Mutations of an antibody Fv against a plant pentacotripeptide-repeat region

The binder, an antibody Fv, covered a mostly helical surface on which hydrophobic side chains lay among acidic and polar ones. This surface belonged to the pentacotripeptide-repeat region of a PRORP domain-containing protein from rosids. All structures were modelled, and the effect of each mutation was inferred from computation rather than measured.

Target sequence: MNVIIFCSPLYDEIITLCLDLGELDGAIAIVADMETTGITVPDQTLDKVISARQSNESPRLEHEEPPSSSESS

Starting Fv: VH: QVQLVQSGAEVKKPGASVKVSCKASGYTFLRLKISWVRQAPGQGLEWMGVILSIGVEKYAQKLQGRVTMTTDTSTSTAYMELRSLRSDDTAVYYCARWDGGYLDVWGQGTTVTVSS VL: DIQMTQSPSSLSASVGDRVTITCRASEDIGNGLSWYQQKPGKAPKLLIYAADNLETGVPSRFSGSGSGTDFTLTISSLQPEDFATYYCQQGPPPMTFGQGTKLEIK

Here is the predicted structure of the unmutated complex.
Amino acid sequence: MNVIIFCSPLYDEIITLCLDLGELDGAIAIVADMETTGITVPDQTLDKVISARQSNESPRLEHEEPPSSSESS
Amino acid sequence: QVQLVQSGAEVKKPGASVKVSCKASGYTFLRLKISWVRQAPGQGLEWMGVILSIGVEKYAQKLQGRVTMTTDTSTSTAYMELRSLRSDDTAVYYCARWDGGYLDVWGQGTTVTVSS
Amino acid sequence: DIQMTQSPSSLSASVGDRVTITCRASEDIGNGLSWYQQKPGKAPKLLIYAADNLETGVPSRFSGSGSGTDFTLTISSLQPEDFATYYCQQGPPPMTFGQGTKLEIK
Repeated sequence: MNVIIFCSPLYDEIITLCLDLGELDGAIAIVADMETTGITVPDQTLDKVISARQSNESPRLEHEEPPSSSESS
Repeated sequence: QVQLVQSGAEVKKPGASVKVSCKASGYTFLRLKISWVRQAPGQGLEWMGVILSIGVEKYAQKLQGRVTMTTDTSTSTAYMELRSLRSDDTAVYYCARWDGGYLDVWGQGTTVTVSS
Repeated sequence: DIQMTQSPSSLSASVGDRVTITCRASEDIGNGLSWYQQKPGKAPKLLIYAADNLETGVPSRFSGSGSGTDFTLTISSLQPEDFATYYCQQGPPPMTFGQGTKLEIK
């Protein structure tokens, strides 16, 4: 059993929860702490947070859009 | 094999800004963690800061407020901008890949001269 | 910030000598120390990482030891090409370097 593999799902879960709650700054902070303490950040996890940052990059135009967004999710 | 190639020498006046580039090339993945280190003539190495893969920056306290580090992942290039230059900012500026505690690949250095 | 103190600041030695350079951290850094060699006009080059791991391509006459606060770089048989300045460095951020040790070959 690899301890790193066992721990990765937990970090992914926490980061995903932050993203689901709209807490992008929290997700970023967790990844940054992992990088600075030598904990490997899985590529998939890093991609999720990078993608979320990019999506937030130009929200300024009244994108109030989508009419009906979405679901109740 | 990974290489870091930096932009060319710069001569600036006090009060100006300088932006140095550091392009990564080779067979390594493009997720850059780049540290910047400078060395004044005849002096030791001084850590300036690091930009992490996630794009978060950590700067040396001495330089907080004057330095900005960025990356462009589409071109595998890191940038360091130093503002409000003073004569004691004259140095060779190095970029280096950070691998979890140490700097394993270094750029060739960029000489920045600040003279009145 | 963690302060890194190297000694000596300069050293003269003969080819074939065993040379020792030390680095002391102001607080316990475990094995989080690396050593670099810098020749005049060139970028630094990583020699040792994680206190005692030899980087690929570095001659085996170089070795590192220590943990906690006291660290040593050893060159077992000095060669003419070892004329350089040597730096220790602790990470993670904020990273700090020792002041350097200039090694001159007599």

Heavy- and light-chain residues carry the prefixes H: and L:, numbered sequentially along each chain, and target residues have no prefix. At the start, CDR-H2 supplied much of the interface: H:L52, H:I54, H:V56 and H:K58 lay against a patch including V31, A32, T36 and V49, while H:S53 hydrogen-bonded to E35. H:R31 formed a salt bridge with D43, and H:K33 and H:W98 also touched E35. Each variant was built on and compared with the incumbent, the best design up to that point.

H:L52F was predicted to impair binding. The leucine had rested against A32, E35 and T36, whereas the phenylalanine variant could not be placed reliably on the target. A rigid ring may have been too bulky for a position so close to the helix, and the leucine was kept.

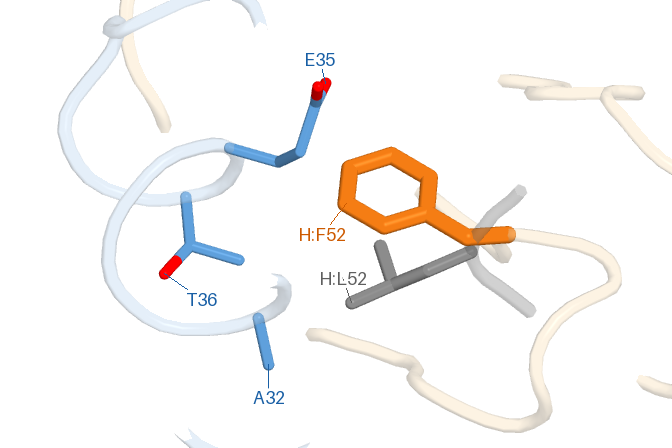
H:L52F beside target A32, E35 and T36, with the old side chain gray, the new one orange and target residues blue. Only one of the repeated predictions is pictured each time, with dashes for its possible hydrogen bonds; a bond that most other predictions lack is treated as absent in the text.

H:W98Y was predicted to improve binding and became the incumbent. In CDR-H3, the tryptophan had packed against E35 and T36. Tyrosine stayed against T36 and added a hydrogen bond to its backbone, suggesting that a smaller ring with a hydroxyl suited the exposed main chain here.

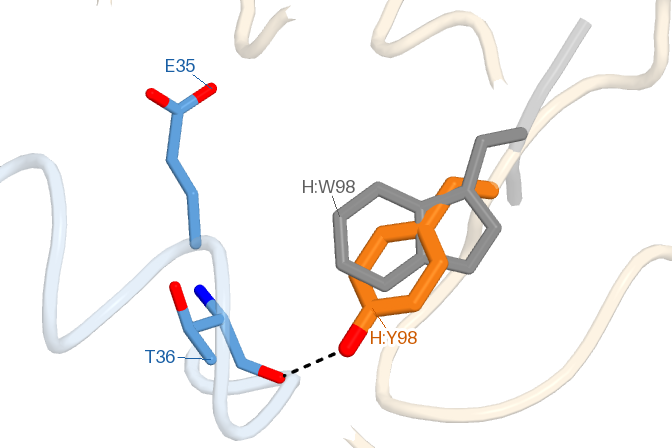
H:W98Y shown with target E35 and T36.

For H:S53G, the prediction was a large impairment of binding. Serine had engaged E35 through both backbone and side-chain hydrogen bonds, and with glycine no dependable pose emerged. Removing the hydroxyl probably cost E35 a partner, and glycine may also have loosened CDR-H2.

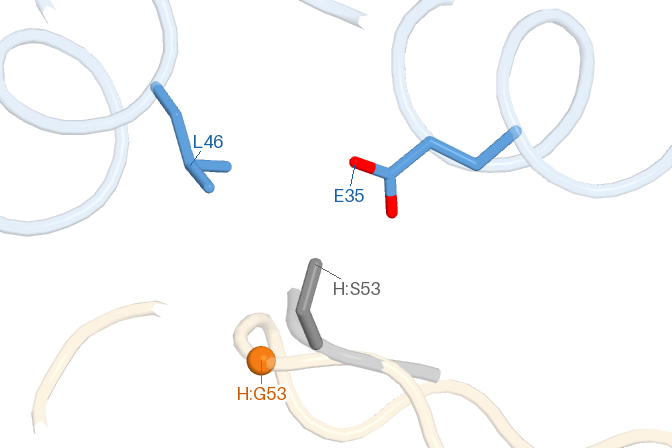
H:S53G near target E35 and L46.

Together, H:L30R+H:I54L were predicted to improve binding, and both were carried forward. H:L30 had made no stable contact, but arginine formed a salt bridge with D47 and lay along I50. H:I54 had touched V31, A32 and V49, with backbone hydrogen bonds to E35 and R53. Leucine gave up A32 and the E35 bond but reached I28 and L46. Either the new charge pair or the altered hydrophobic fit could have accounted for the gain.

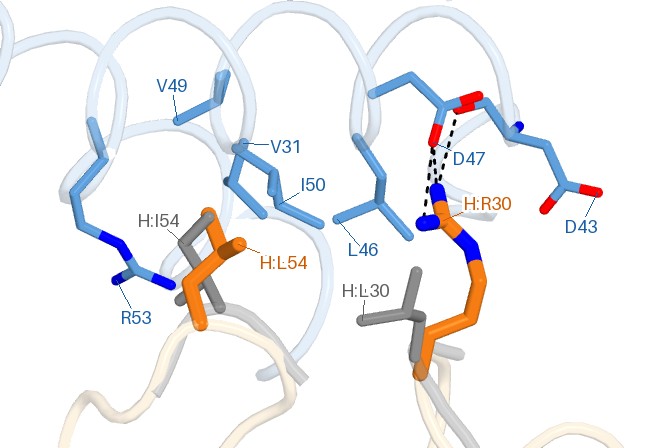
H:L30R+H:I54L with target V31, L46, D47, V49, I50 and R53.

The variant H:R30F+H:R31W was predicted to impair binding. It removed the salt bridges to D47 and D43, along with the hydrogen bond from H:R31 to the V41 backbone. Phenylalanine found no lasting partner, tryptophan settled on L46 and I50, and the pose moved, with H:Y98 gaining a bond to the E35 backbone. Aromatic packing seemed a poor substitute for charge pairing along this acidic edge.

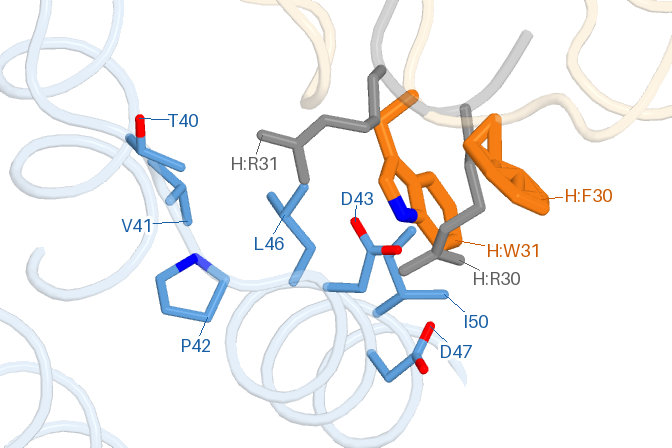
H:R30F+H:R31W with target V41, D43, L46, D47 and I50.

Binding was also predicted to be impaired by H:L54P. Proline retained I28, V31 and the backbone bond to R53, and it touched A32, but its compact ring probably could not reach as far as leucine, for L46 and V49 were lost. H:L52 also left E35, and a new hydrogen bond from H:K58 to T36 did not make up the difference.

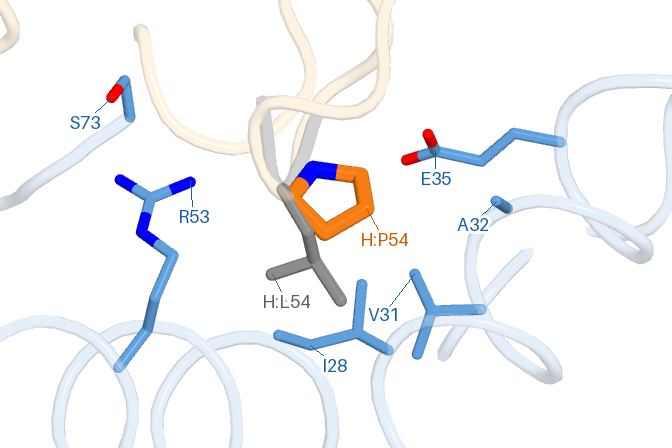
H:L54P with target I28, V31, A32 and R53, the old binder overlaid on the new pose.

H:R31L+H:L54N was predicted to impair binding severely. No credible complex was obtained, so the new contacts could not be described. Leucine could not reproduce the arginine's salt bridge to D43, and asparagine put a polar amide where leucine had met I28, V31, L46 and V49. Either mismatch might have been responsible.

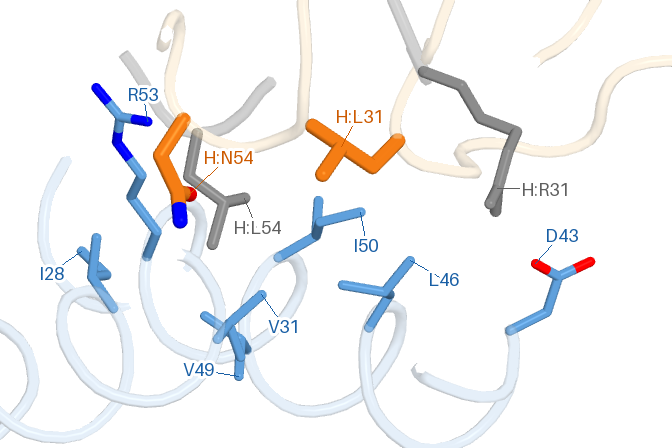
H:R31L+H:L54N with target I28, V31, D43, L46 and V49.

H:S53T+L:P93N left predicted binding essentially unchanged and was not adopted. Threonine preserved the hydrogen bonds to E35 and added contact with L46, consistent with the hydroxyl being the useful feature at this position. In CDR-L3, asparagine lay against T36, which proline had only grazed. H:L52 gained contact with T36 and L:P92 with T37, but H:Y98 lost its hold on T36, so gains and losses may have cancelled.

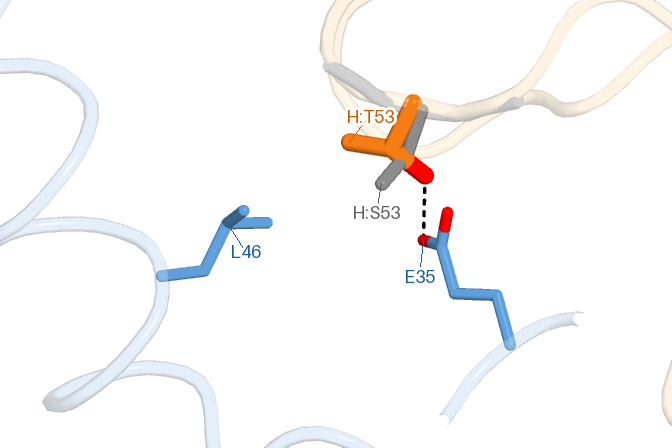
The H:S53T mutation beside target E35 and L46.

H:K58Y made no appreciable difference to predicted binding. The lysine had only brushed T36 in the incumbent, whereas tyrosine rested against it, as did L:P93. Extra contact at this margin apparently added little, and the lysine stayed.

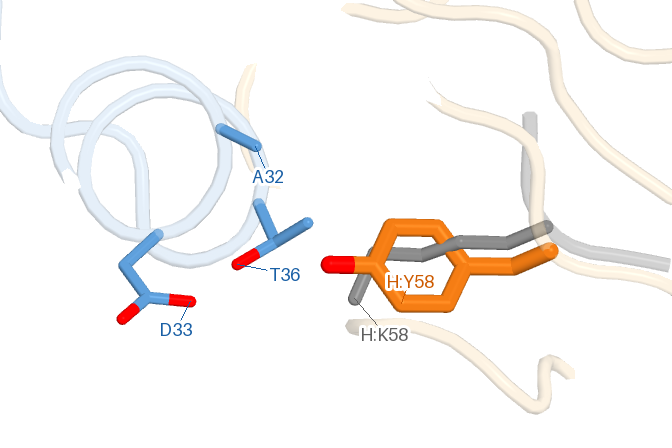
H:K58Y with target A32, D33 and T36.

With H:G100R, predicted binding again stayed about level. Glycine had lain at the fringe of E35, T36 and G38, and arginine packed against G38 without forming a salt bridge. The pose shifted, L:P93 met T36, and H:Y98 exchanged its contacts with T36 for a hydrogen bond to the E35 backbone. This rearrangement was not carried forward.

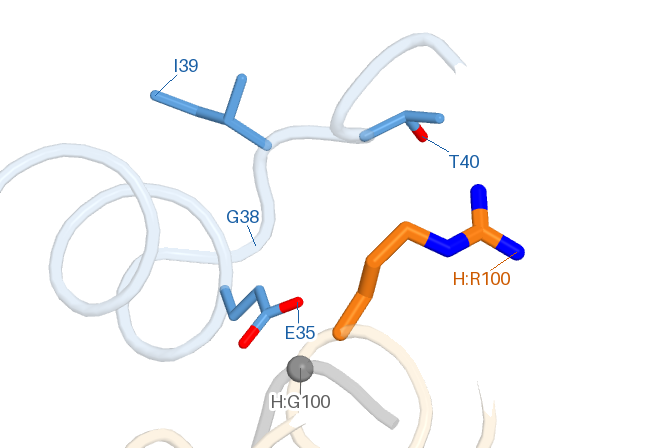
H:G100R with target E35, G38, I39 and T40.

H:G101L was predicted to improve binding, giving a new incumbent. Where glycine had offered no stable contact, leucine covered T36, T37 and G38, at the point where the target helix ran into a loop. Packing also increased between H:R31 and D43, H:L52 and T36, and H:L54 and R53. H:Y98 and L:P92 lost contact with T36, and the tyrosine was left bonded to the E35 backbone. The leucine probably filled vacant space and helped seat the other loops.

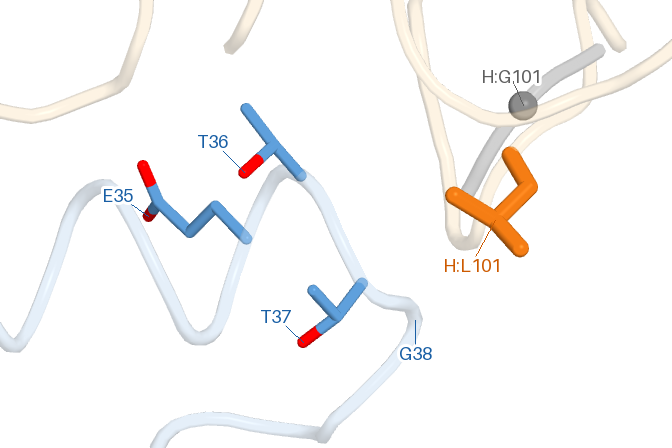
H:G101L with target E35, T36, T37 and G38.

The combination H:Y98G+L:P93I was predicted to impair binding. Glycine abolished the tyrosine's hydrogen bond to E35. Isoleucine kept the proline's contact with T36 and added a backbone-to-backbone hydrogen bond, but H:L52 came away from T36 and H:L54 from R53. Loss of the tyrosine was a plausible cause, although the mutations were not tested separately.

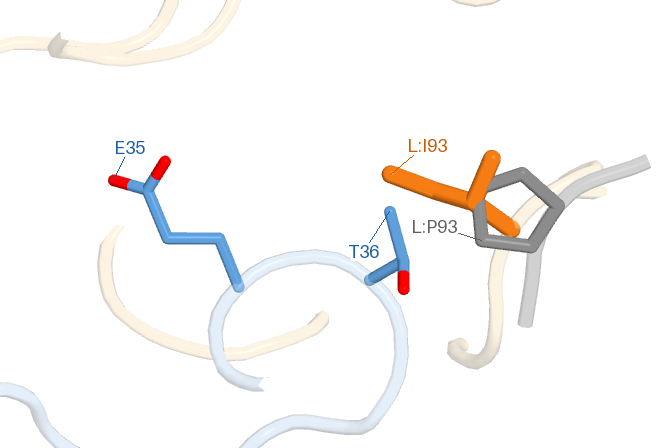
The L:P93I mutation beside target E35 and T36.

A large impairment of binding was predicted for H:R31I+H:L54R, which yielded no trustworthy pose. Isoleucine removed the charge that had paired with D43 and the side chain that had reached V41. Arginine introduced a charge into the hydrophobic patch, close to the target's own R53. As with H:R31L+H:L54N, both sites had received chemistry that seemed unsuited to them.

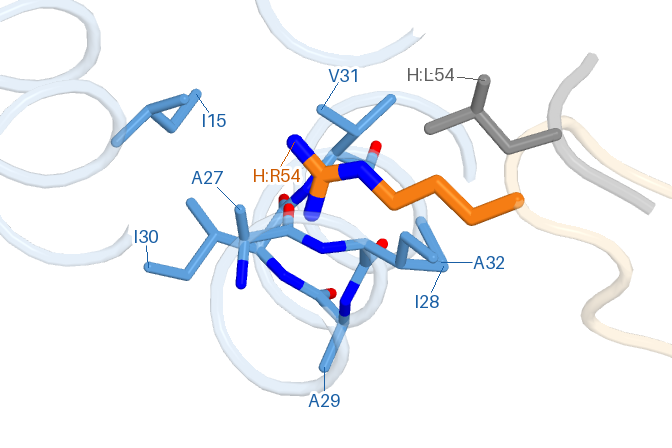
H:L54R near target I28, V31 and A32, with the variant overlaid on the earlier design's pose.

H:D99E+H:G100K had little effect on predicted binding and was set aside. Neither aspartate nor glutamate at H:99 engaged the target steadily. Lysine skimmed G38 and T40 where glycine had made no lasting contact, and H:R31 lost some packing against D43. As with H:G100R, a positive charge here appeared to find no useful partner.

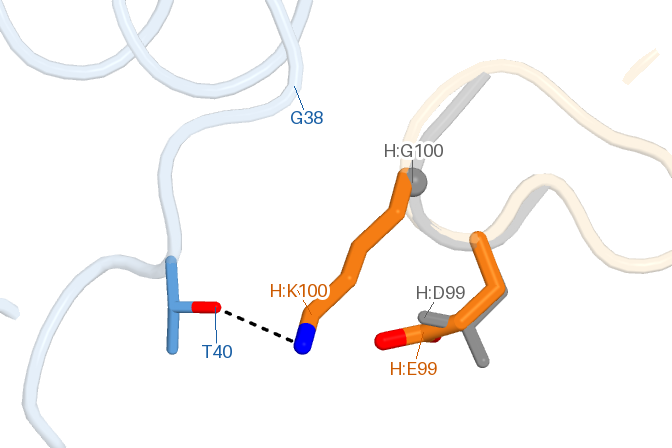
H:D99E+H:G100K with target G38 and T40.

On its own, H:L54W was predicted to impair binding greatly. Tryptophan still touched V31, V49 and R53 and reached I50, but it lost I28, L46 and the backbone bond to R53. The pose was displaced, reducing the packing of H:R31 on D43 and of H:L52 on T36. Hydrophobicity alone thus seemed insufficient, and the indole was probably too large for the site.

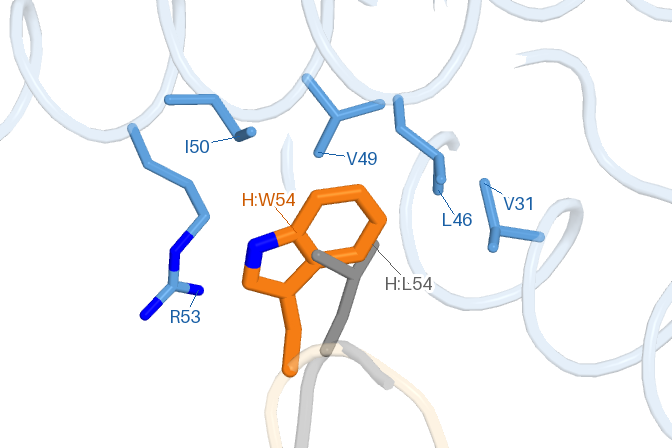
H:L54W with target V31, L46, V49, I50 and R53, the old binder overlaid on the new pose.

H:K33R+L:P93T was predicted to impair binding. Arginine kept the lysine's packing against E35 and added a salt bridge, while threonine barely reached T36, on which proline had rested. H:L54 also lost its packing against R53. These small losses did not clearly explain the result, but an added salt bridge was evidently no guarantee of a gain.

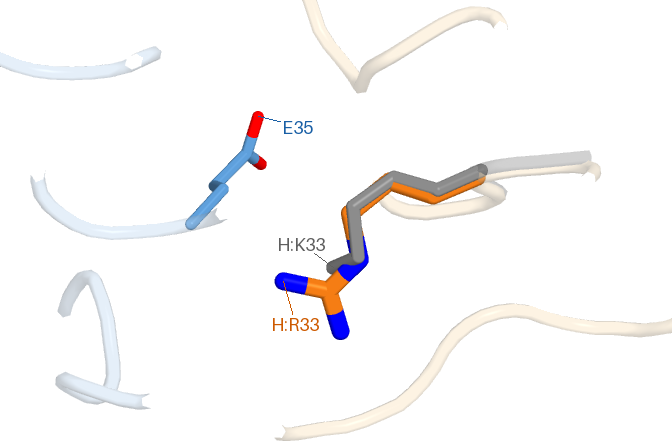
H:K33R beside target E35.

In CDR-L3, L:P94W+L:M95I was likewise predicted to impair binding. Neither position made steady contact with the target before or after, and the only contact lost was the packing of H:L54 against R53. The cause was unclear, though a change in loop shape or in the pairing of the two chains was possible.

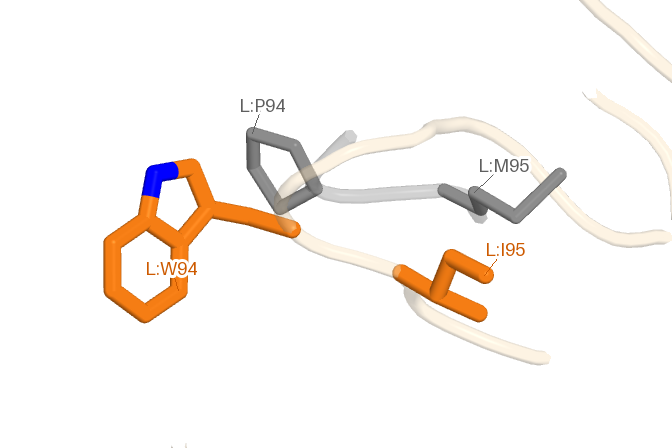
L:P94W+L:M95I, with no target residue near enough to be drawn.

H:L52Y+H:L101V produced a large predicted impairment of binding. Tyrosine held E35 and T36 but lost A32, and the shorter valine withdrew from T36 and T37, scarcely reaching G38. In the shifted pose, H:R30 traded its D47 salt bridge for a hydrogen bond to S51, H:S53 lost its backbone bond to E35, and H:L54 left L46. The result echoed H:L52F, although the valine may also have contributed.

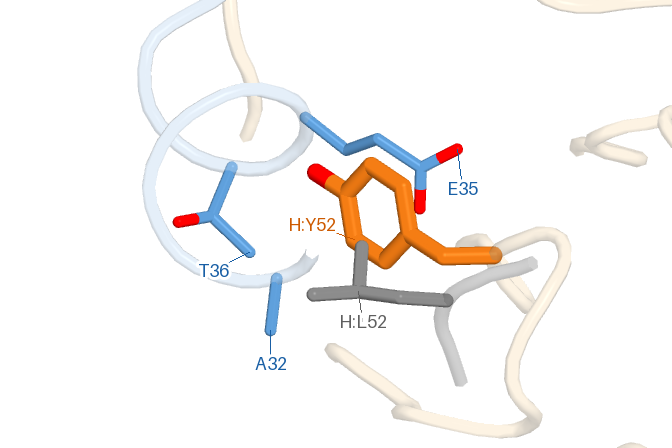
The H:L52Y mutation with target A32, E35 and T36.

The best design overall was H:L30R+H:I54L+H:W98Y+H:G101L. It was predicted to bind far better than the starting Fv, and its modelled interface was of moderate confidence.

Final Fv: VH: QVQLVQSGAEVKKPGASVKVSCKASGYTFRRLKISWVRQAPGQGLEWMGVILSLGVEKYAQKLQGRVTMTTDTSTSTAYMELRSLRSDDTAVYYCARYDGLYLDVWGQGTTVTVSS VL: DIQMTQSPSSLSASVGDRVTITCRASEDIGNGLSWYQQKPGKAPKLLIYAADNLETGVPSRFSGSGSGTDFTLTISSLQPEDFATYYCQQGPPPMTFGQGTKLEIK

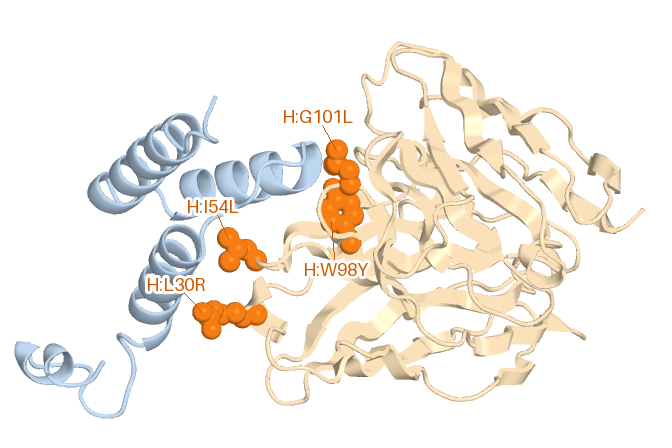
The final complex, with the target pale blue, the binder pale orange and side chains that differ from the start shown as orange spheres.

Overall, the predictions favored medium-sized aliphatic side chains at the core of the interface: leucine at H:54 for the patch of I28, V31, L46 and V49, at H:52 against A32, E35 and T36, and at H:101 over T36, T37 and G38. Around this core, they favored arginines at H:30 and H:31 facing D47 and D43, a small hydroxyl side chain at H:53 for E35, and tyrosine at H:98 bonded to the nearby target backbone. Support for the arginines came only from paired mutations.

The predictions disfavored aromatic rings at H:52, tryptophan or proline at H:54, and glycine at H:53. Variants that combined loss of H:R31 with a polar or charged residue at H:54 were among the poorest. Changes at H:58, H:99 and H:100 were tolerated without benefit, and no variant altering CDR-L3 improved predicted binding. Added contacts were generally not favored when they came at the expense of the CDR-H2 fit or the salt bridges beside it.